The target was a GyrI-like domain-containing protein from Bacteroidota.

Target sequence: MANYKAVISENAEKPYAALRREVAQQEIPNEIPPLVDVLLNLLQEANIKPNGECFFRYISCSNDGQMVIEAGFPVEKVDLKSEIIQFGSFPEGKYLSVIHDGDYGNLIEAHKYLENYAKTNNLTLDESKTESGVVWGSRAEIYLTEPDLTPIEDWKTEVSFLLK

Starting antibody Fv, numbered sequentially along each chain: VH: EVQLQQSGAELVKPGASVKLSCKASGYTFSNINIYWVKQRPGQGPEWIGEIYFDYGIAKFNEKFKSKATLTVDKSSSTAYIQLSSLTSEDSAVYYCSSRGYDWRKNKLEYYWGQGTTLTVSS VL: DVVMTQTPKFLLVSAGDRVTITCKASQSASLRFAWYQQKPGQSPKLLIYYDFVRYTGVPDRFTGSGYGTDFTFTISAVQAEDLAVYFCQQKSNSLLTFGGGTKLEIK

Here is the predicted structure of the unmutated complex.
Amino acid sequence: MANYKAVISENAEKPYAALRREVAQQEIPNEIPPLVDVLLNLLQEANIKPNGECFFRYISCSNDGQMVIEAGFPVEKVDLKSEIIQFGSFPEGKYLSVIHDGDYGNLIEAHKYLENYAKTNNLTLDESKTESGVVWGSRAEIYLTEPDLTPIEDWKTEVSFLLK
Amino acid sequence: EVQLQQSGAELVKPGASVKLSCKASGYTFSNINIYWVKQRPGQGPEWIGEIYFDYGIAKFNEKFKSKATLTVDKSSSTAYIQLSSLTSEDSAVYYCSSRGYDWRKNKLEYYWGQGTTLTVSS
Amino acid sequence: DVVMTQTPKFLLVSAGDRVTITCKASQSASLRFAWYQQKPGQSPKLLIYYDFVRYTGVPDRFTGSGYGTDFTFTISAVQAEDLAVYFCQQKSNSLLTFGGGTKLEIK
């Protein structure tokens, strides 16, 4: 069993810049991570500096398994329109989170743990179930380590869910 | 060092089925995706479908959904396409192509097989 | 269903010329475009992905640009070995679509 330790925290609104894709769940490993370097190049051209860790934010999942995901970085709030870059924010509120140690292939275990933790402790996740699928208020993986500079056993990833 | 080796040319009769192979070797990572592409002479490529090597889950271009079946054999690192109810319109070169992202190297790996010529004789 | 219109169909140029090829998609395809080179008798070779990112080993003379529905591929100074057919490709809504191709010939 993973040794997850759930934490509840109050977070301020956190602005970010991201690239958004719609992908099937099995496509995520090959389609989402490459967007990070693409986004960094776009931010450099726009003279926008990241001020926090790379994240993947899960926006929605349709009934047929298509997911809307953003790969992004926190940034200072900017007044810029872009057809390509999504400027958004993590909402102010309470977050339920864990730190996942090791290989990213096991991140689903952290997601399942938090879902079960919320259920067992009568916590309500910020999500809306629709006829076409589910939309999450905030569900994210924050990558605390650089994979090309860090041994796999030392990788750390925060998984964070917004509560109602 | 990475190679996609496709099976040899096929000459088949209308109405038959054929199974073409694509053997992947030299990869040092998982999560590879195999695309299948049809190309007739003087024409652009057409995407037939793709299969996720680790999951065995396939997606198809609607045009080819009833024509093609995609499978993988992970133990031999080989992907297959089976084409059924062959007609002269199925005569083409069939390519496999692989795509995978190596998280540790922050690198996209993208390769093509040499192609398999299929001729459906009248 | 994404329809791709690639232009021109043919180009005849001299070595050193600048070449421009365009693809127009029927839907927005930003960060979903790739460009391929196919030399005679060979399989396609990836040159550009995510609209503008050069694949490993691809020379600087090859560039991609564009956004929305309009995408451009440029060879800044054509060399004799660039004789090939060039294809755009996009992936959206789990569908892959190729352009019809541009045959590049060099005098």

All structures and binding outcomes here are computational predictions, and none has been measured in the lab.

## Round 1: heavy 99 and light 52

The first changes were R to K at heavy position 99, in CDR-H3, and F to L at light position 52, in CDR-L2. R99 had hydrogen-bonded to the backbone of target N30 and formed a salt bridge with target E31, while F52 lay against target L42.

The pair was predicted to diminish binding, so the starting design remained the current lead. K99 kept the salt bridge but lost the hydrogen bond, and the smaller L52 only grazed L42. Either loss could have been responsible.

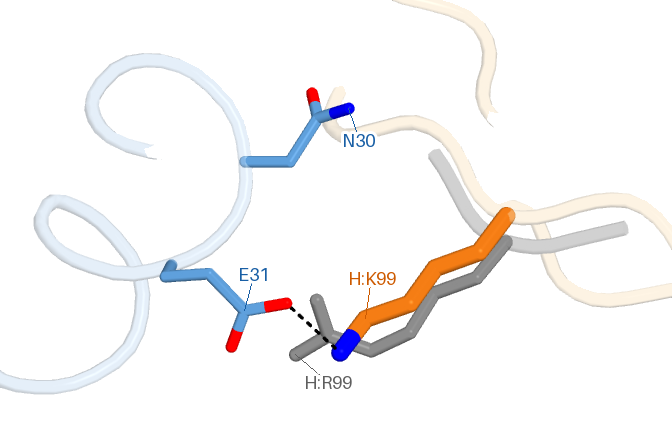
R to K at heavy position 99 beside target N30 and E31, with the old side chain gray, the new one orange and target residues blue. In every panel, a dashed line is a polar contact in that particular model; the description keeps to bonds found in a majority of the models.

## Round 2: heavy 104 and light 30

This round combined R to E at heavy position 104 with S to R at light position 30, in CDR-L1. R104 had rested against target I152 and W155, and S30 just brushed target I84.

Predicted binding fell sharply, and both changes were dropped. The complex could not be modelled reliably. Glutamate may have been a poor substitute for arginine's long chain beside a tryptophan, or the bulky R30 may have crowded the interface.

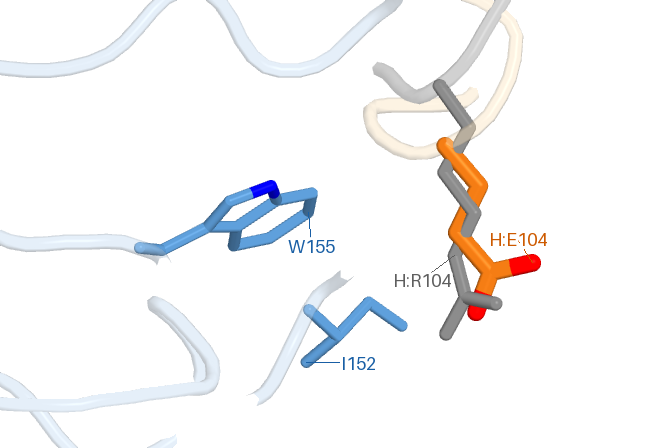
R to E at heavy position 104, with target I152 and W155.

## Round 3: heavy 31 and 100

Next came N to S at heavy position 31, in CDR-H1, and G to K at heavy position 100. N31 had touched target P29 and made a backbone hydrogen bond to target N30, which G100 only skimmed.

These changes were predicted to diminish binding and were not kept. Both new residues made only faint contact with N30. Heavy K59 also lost its salt bridge to target E27, although light S94 gained a hydrogen bond there. Serine may have been too short to reach P29, or replacing the flexible glycine may have strained CDR-H3.

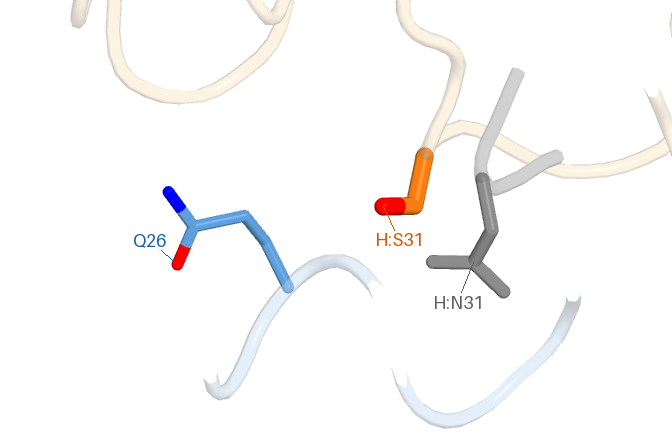
N to S at heavy position 31 with target Q26, the old binder laid onto the new pose.

## Round 4: heavy 52 and 99

The heavy chain received Y to G at position 52, in CDR-H2, and R to A at position 99. Y52 had covered target Q26 and E27 and hydrogen-bonded to the latter, while R99 engaged target N30 and E31.

Predicted binding stayed about level, and the current lead stood. G52 made no lasting contact, whereas A99 still had a backbone hydrogen bond to N30. Target E27 again traded heavy K59 for light S94. Apparently neither large side chain was essential, though opposing effects could have cancelled.

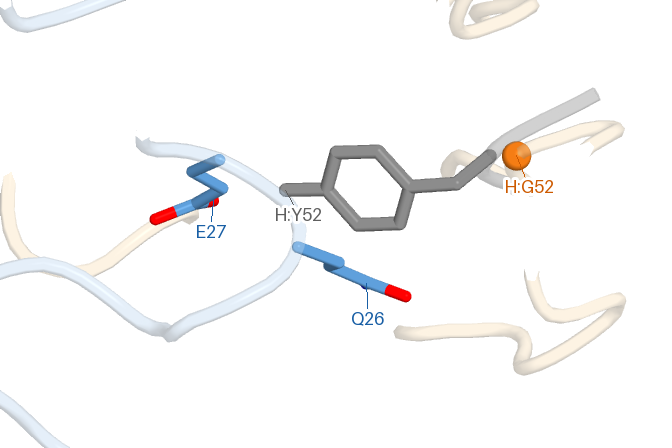
Y to G at heavy position 52, with target Q26 and E27.

## Round 5: light 50

The only change was Y to A at light position 50, in CDR-L2. The tyrosine had lain across target P34, L35 and V38, a hydrophobic patch on a helix.

This was predicted to diminish binding greatly, so Y50 stayed. No dependable structure of the complex emerged. Alanine's methyl group could hardly cover the same surface, which suggested that the ring was an anchor.

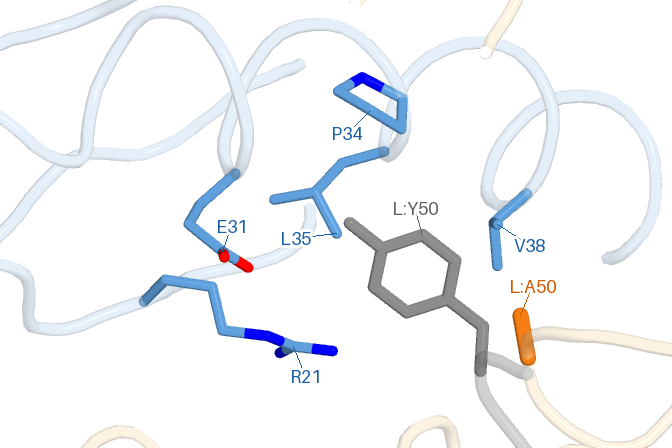
Y to A at light position 50, with target R21, E31, P34, L35 and V38.

## Round 6: heavy 52 and light 30

Here Y to L at heavy position 52 accompanied S to Y at light position 30. Y52 had contacted target Q26 and E27, and S30 sat at the edge of target I84.

A steep loss of binding was predicted, and the pair was discarded. The binder's placement was too uncertain to read contacts. Since round 4 had tolerated losing Y52, suspicion fell on a second large residue at light position 30, though L52 could not be cleared.

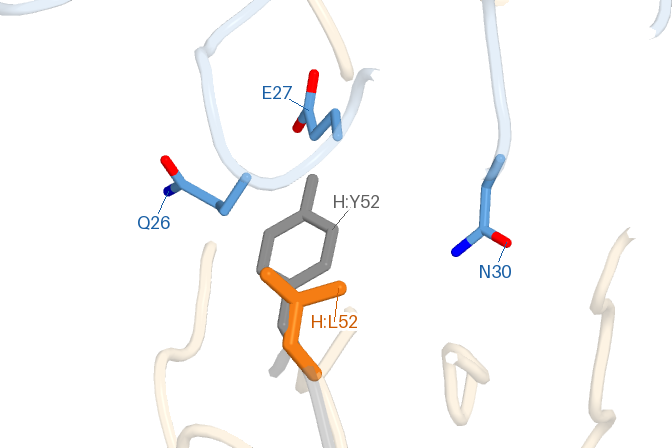
Y to L at heavy position 52, with target Q26, E27 and N30.

## Round 7: heavy 31 and 101

The changes were N to K at heavy position 31 and Y to F at heavy position 101. Both original residues had made backbone hydrogen bonds to target N30, with N31 against target P29 and Y101 against target P33 and P34.

The prediction showed essentially unchanged binding, and neither was adopted. K31 and F101 preserved all those contacts. Backbone bonds need no particular side chain, and the prolines probably needed the aromatic ring more than its hydroxyl.

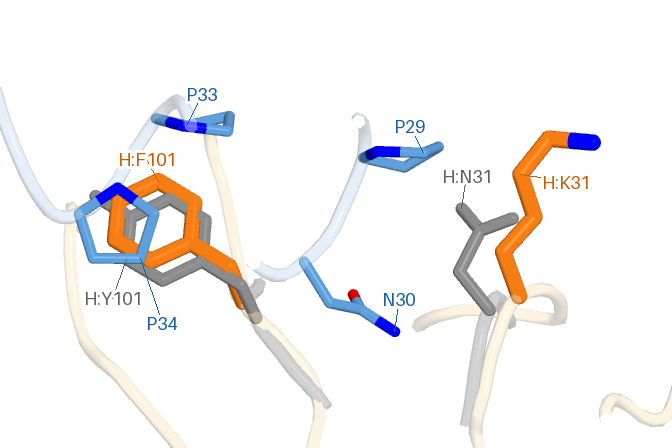
Y to F at heavy position 101 and N to K at heavy position 31, with target P29, N30, P33 and P34.

## Round 8: heavy 106

This round tested N to R at heavy position 106, in CDR-H3, where the asparagine had hydrogen-bonded to target D37.

Arginine was predicted to boost binding, and this design became the current lead. R106 formed salt bridges with target D37, E146 and D148, also resting against the last. Its length and positive charge likely suited this acidic cluster, outweighing the loss of heavy Y52's hydrogen bond to target E27.

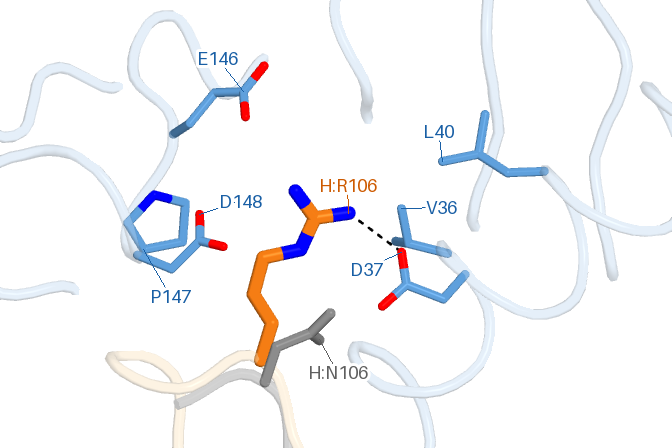
N to R at heavy position 106, with target V36, D37, L40, E146, P147 and D148.

## Round 9: heavy 52 and 101

Y to F at heavy position 52 was paired with Y to R at heavy position 101. Y52 had leaned on target Q26 and E27, while Y101 covered target P33 and P34 and bonded through the backbone to target N30.

Together they were predicted to diminish binding severely, and both tyrosines were retained. The model gave no trustworthy arrangement. Placing a charge against two prolines seemed the likelier culprit, since F52 removed only a hydroxyl, but neither change was tested alone.

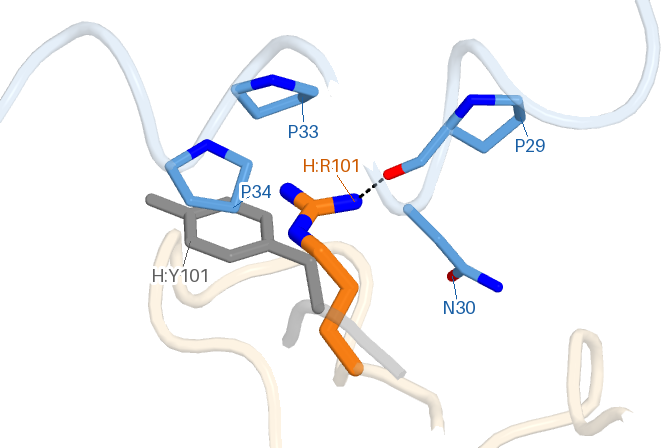
Y to R at heavy position 101, with target P29, N30, P33 and P34.

## Round 10: light 93

A single change, N to S at light position 93, altered a CDR-L3 residue that had no consistent contact with the target.

It made little difference to predicted binding and was set aside. S93 lightly brushed target E22, E27 and Q66, and light Y50 gained a hydrogen bond to the backbone of target E31. The position was probably too peripheral for this swap to matter.

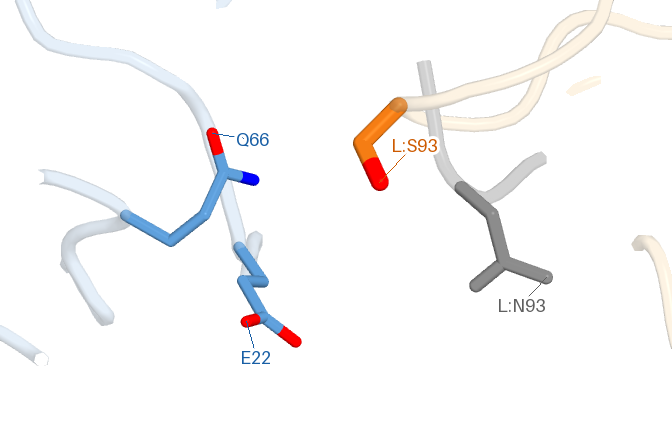
N to S at light position 93, with target E22 and Q66.

## Round 11: heavy 99 and light 32

R to L at heavy position 99 came with R to Q at light position 32, in CDR-L1. In the current lead, R99 made only a backbone hydrogen bond to target N30, and R32 sat near the similarly charged target R21.

The combination was predicted to boost binding and took over as the current lead. L99 grazed N30 and target E31, and Q32 grazed R21. Light L31 shifted from target I84 to R21, light F52 reached target V38, and light Y50 bonded to the E31 backbone. Heavy I57 and K59 lost their target contacts. Relieving repulsion with R21 plausibly helped, although L99 may have contributed.

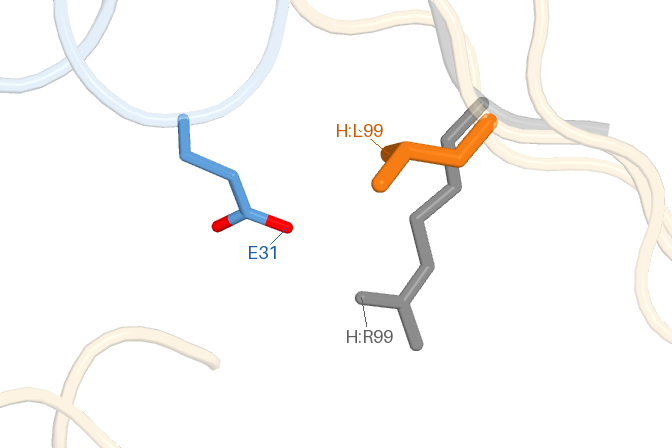
R to L at heavy position 99, with target E31.

## Round 12: heavy 52 and light 31

The next changes were Y to K at heavy position 52 and L to F at light position 31. Y52 had touched target Q26 and E27, and L31 lay against L19 and R21 on a target strand.

Diminished binding was predicted, so neither went forward. K52 kept only Q26. F31 added target L35 and I84 and a backbone hydrogen bond to R21, but light F52 lost I84 and light S94 lost a hydrogen bond to target Q66. The larger ring may have displaced its neighbors, though the contacts did not settle the cause.

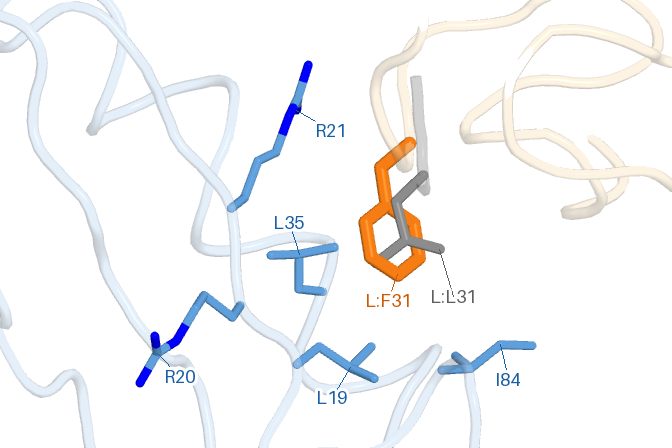
L to F at light position 31, with target L19, R20, R21, L35 and I84.

## Round 13: heavy 103 and light 30

This round joined W to V at heavy position 103, in CDR-H3, with S to T at light position 30. W103 had spanned target P33, F56, Y104 and P147, while S30 skimmed target R21 and E83.

The pair was predicted to boost binding, giving a new current lead. V103 retained only P147, and T30 brushed target E83 and I84. Light Q32 settled against R21 as light L31 returned from there to I84. The contacts did not readily explain the gain; perhaps shedding tryptophan's bulk let the binder sit more comfortably.

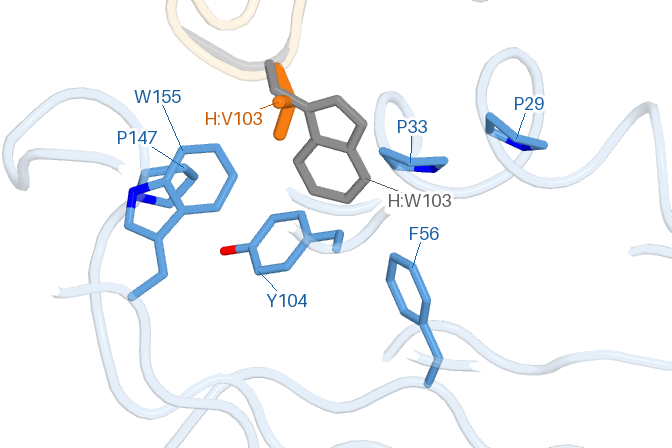
W to V at heavy position 103, with target P29, P33, F56, Y104, P147 and W155.

## Round 14: heavy 106 and light 50

R to H at heavy position 106 was combined with Y to K at light position 50. R106 had formed salt bridges with target D37 and D148, while Y50 covered target P34, L35 and V38 and bonded to the backbone of target E31.

Predicted binding dropped heavily, leaving the current lead in place. No reliable complex was obtained. Histidine is shorter and mostly neutral, and lysine put a charge on a hydrophobic patch, so both probably hurt.

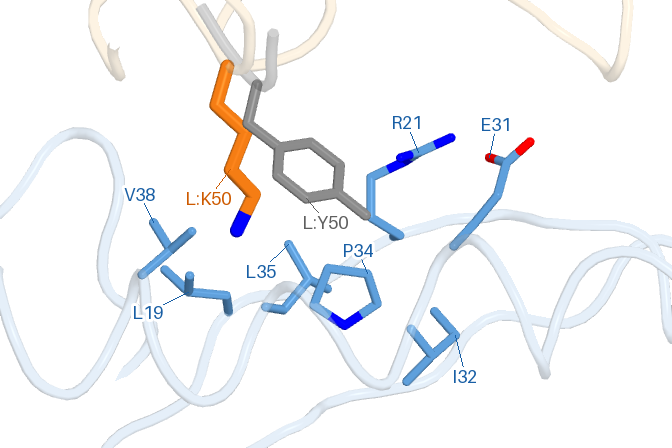
Y to K at light position 50, the variant laid onto the earlier design's pose, with target L19, R21, E31, I32, P34, L35 and V38.

## The final design

The best design came from round 13. It carried R to L at position 99, W to V at 103 and N to R at 106 in the heavy chain, plus S to T at 30 and R to Q at 32 in the light chain. It was predicted to bind far better than the starting design, with a confidently modelled interface.

Final sequences: VH: EVQLQQSGAELVKPGASVKLSCKASGYTFSNINIYWVKQRPGQGPEWIGEIYFDYGIAKFNEKFKSKATLTVDKSSSTAYIQLSSLTSEDSAVYYCSSLGYDVRKRKLEYYWGQGTTLTVSS VL: DVVMTQTPKFLLVSAGDRVTITCKASQSATLQFAWYQQKPGQSPKLLIYYDFVRYTGVPDRFTGSGYGTDFTFTISAVQAEDLAVYFCQQKSNSLLTFGGGTKLEIK

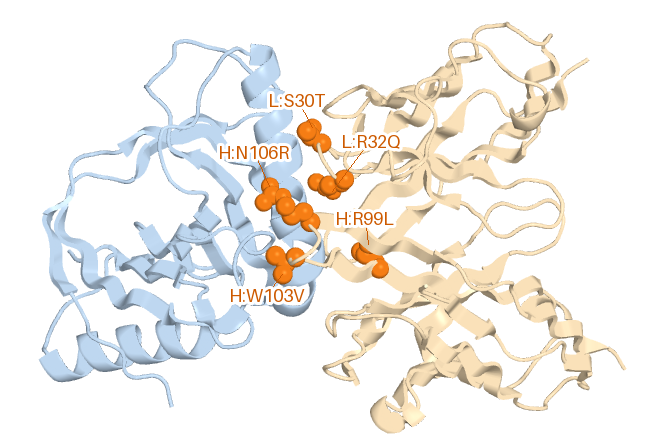
The final complex, with the target pale blue, the binder pale orange and side chains that differ from the start as orange spheres.

## What this target wants

The predictions favored aromatic rings on the target's helical P33–V38 stretch, with tyrosine at light 50 and tyrosine or phenylalanine at heavy 101. They also favored arginine at heavy 106, reaching target D37 and D148. In the final model, heavy 31, 99 and 101 made backbone hydrogen bonds to target N30, heavy R104 lay against target I152 and W155, and light L31 and F52 covered hydrophobic surface around target I84.

Evidence from paired changes was less certain, but it favored neutral glutamine at light 32 beside target R21, leucine at heavy 99, and compact residues at heavy 103 and light 30. It argued against bulk at light 30, an acid at heavy 104, and positive charge at heavy 101 or light 50. The clearest warning from the predictions was against stripping the ring from light 50.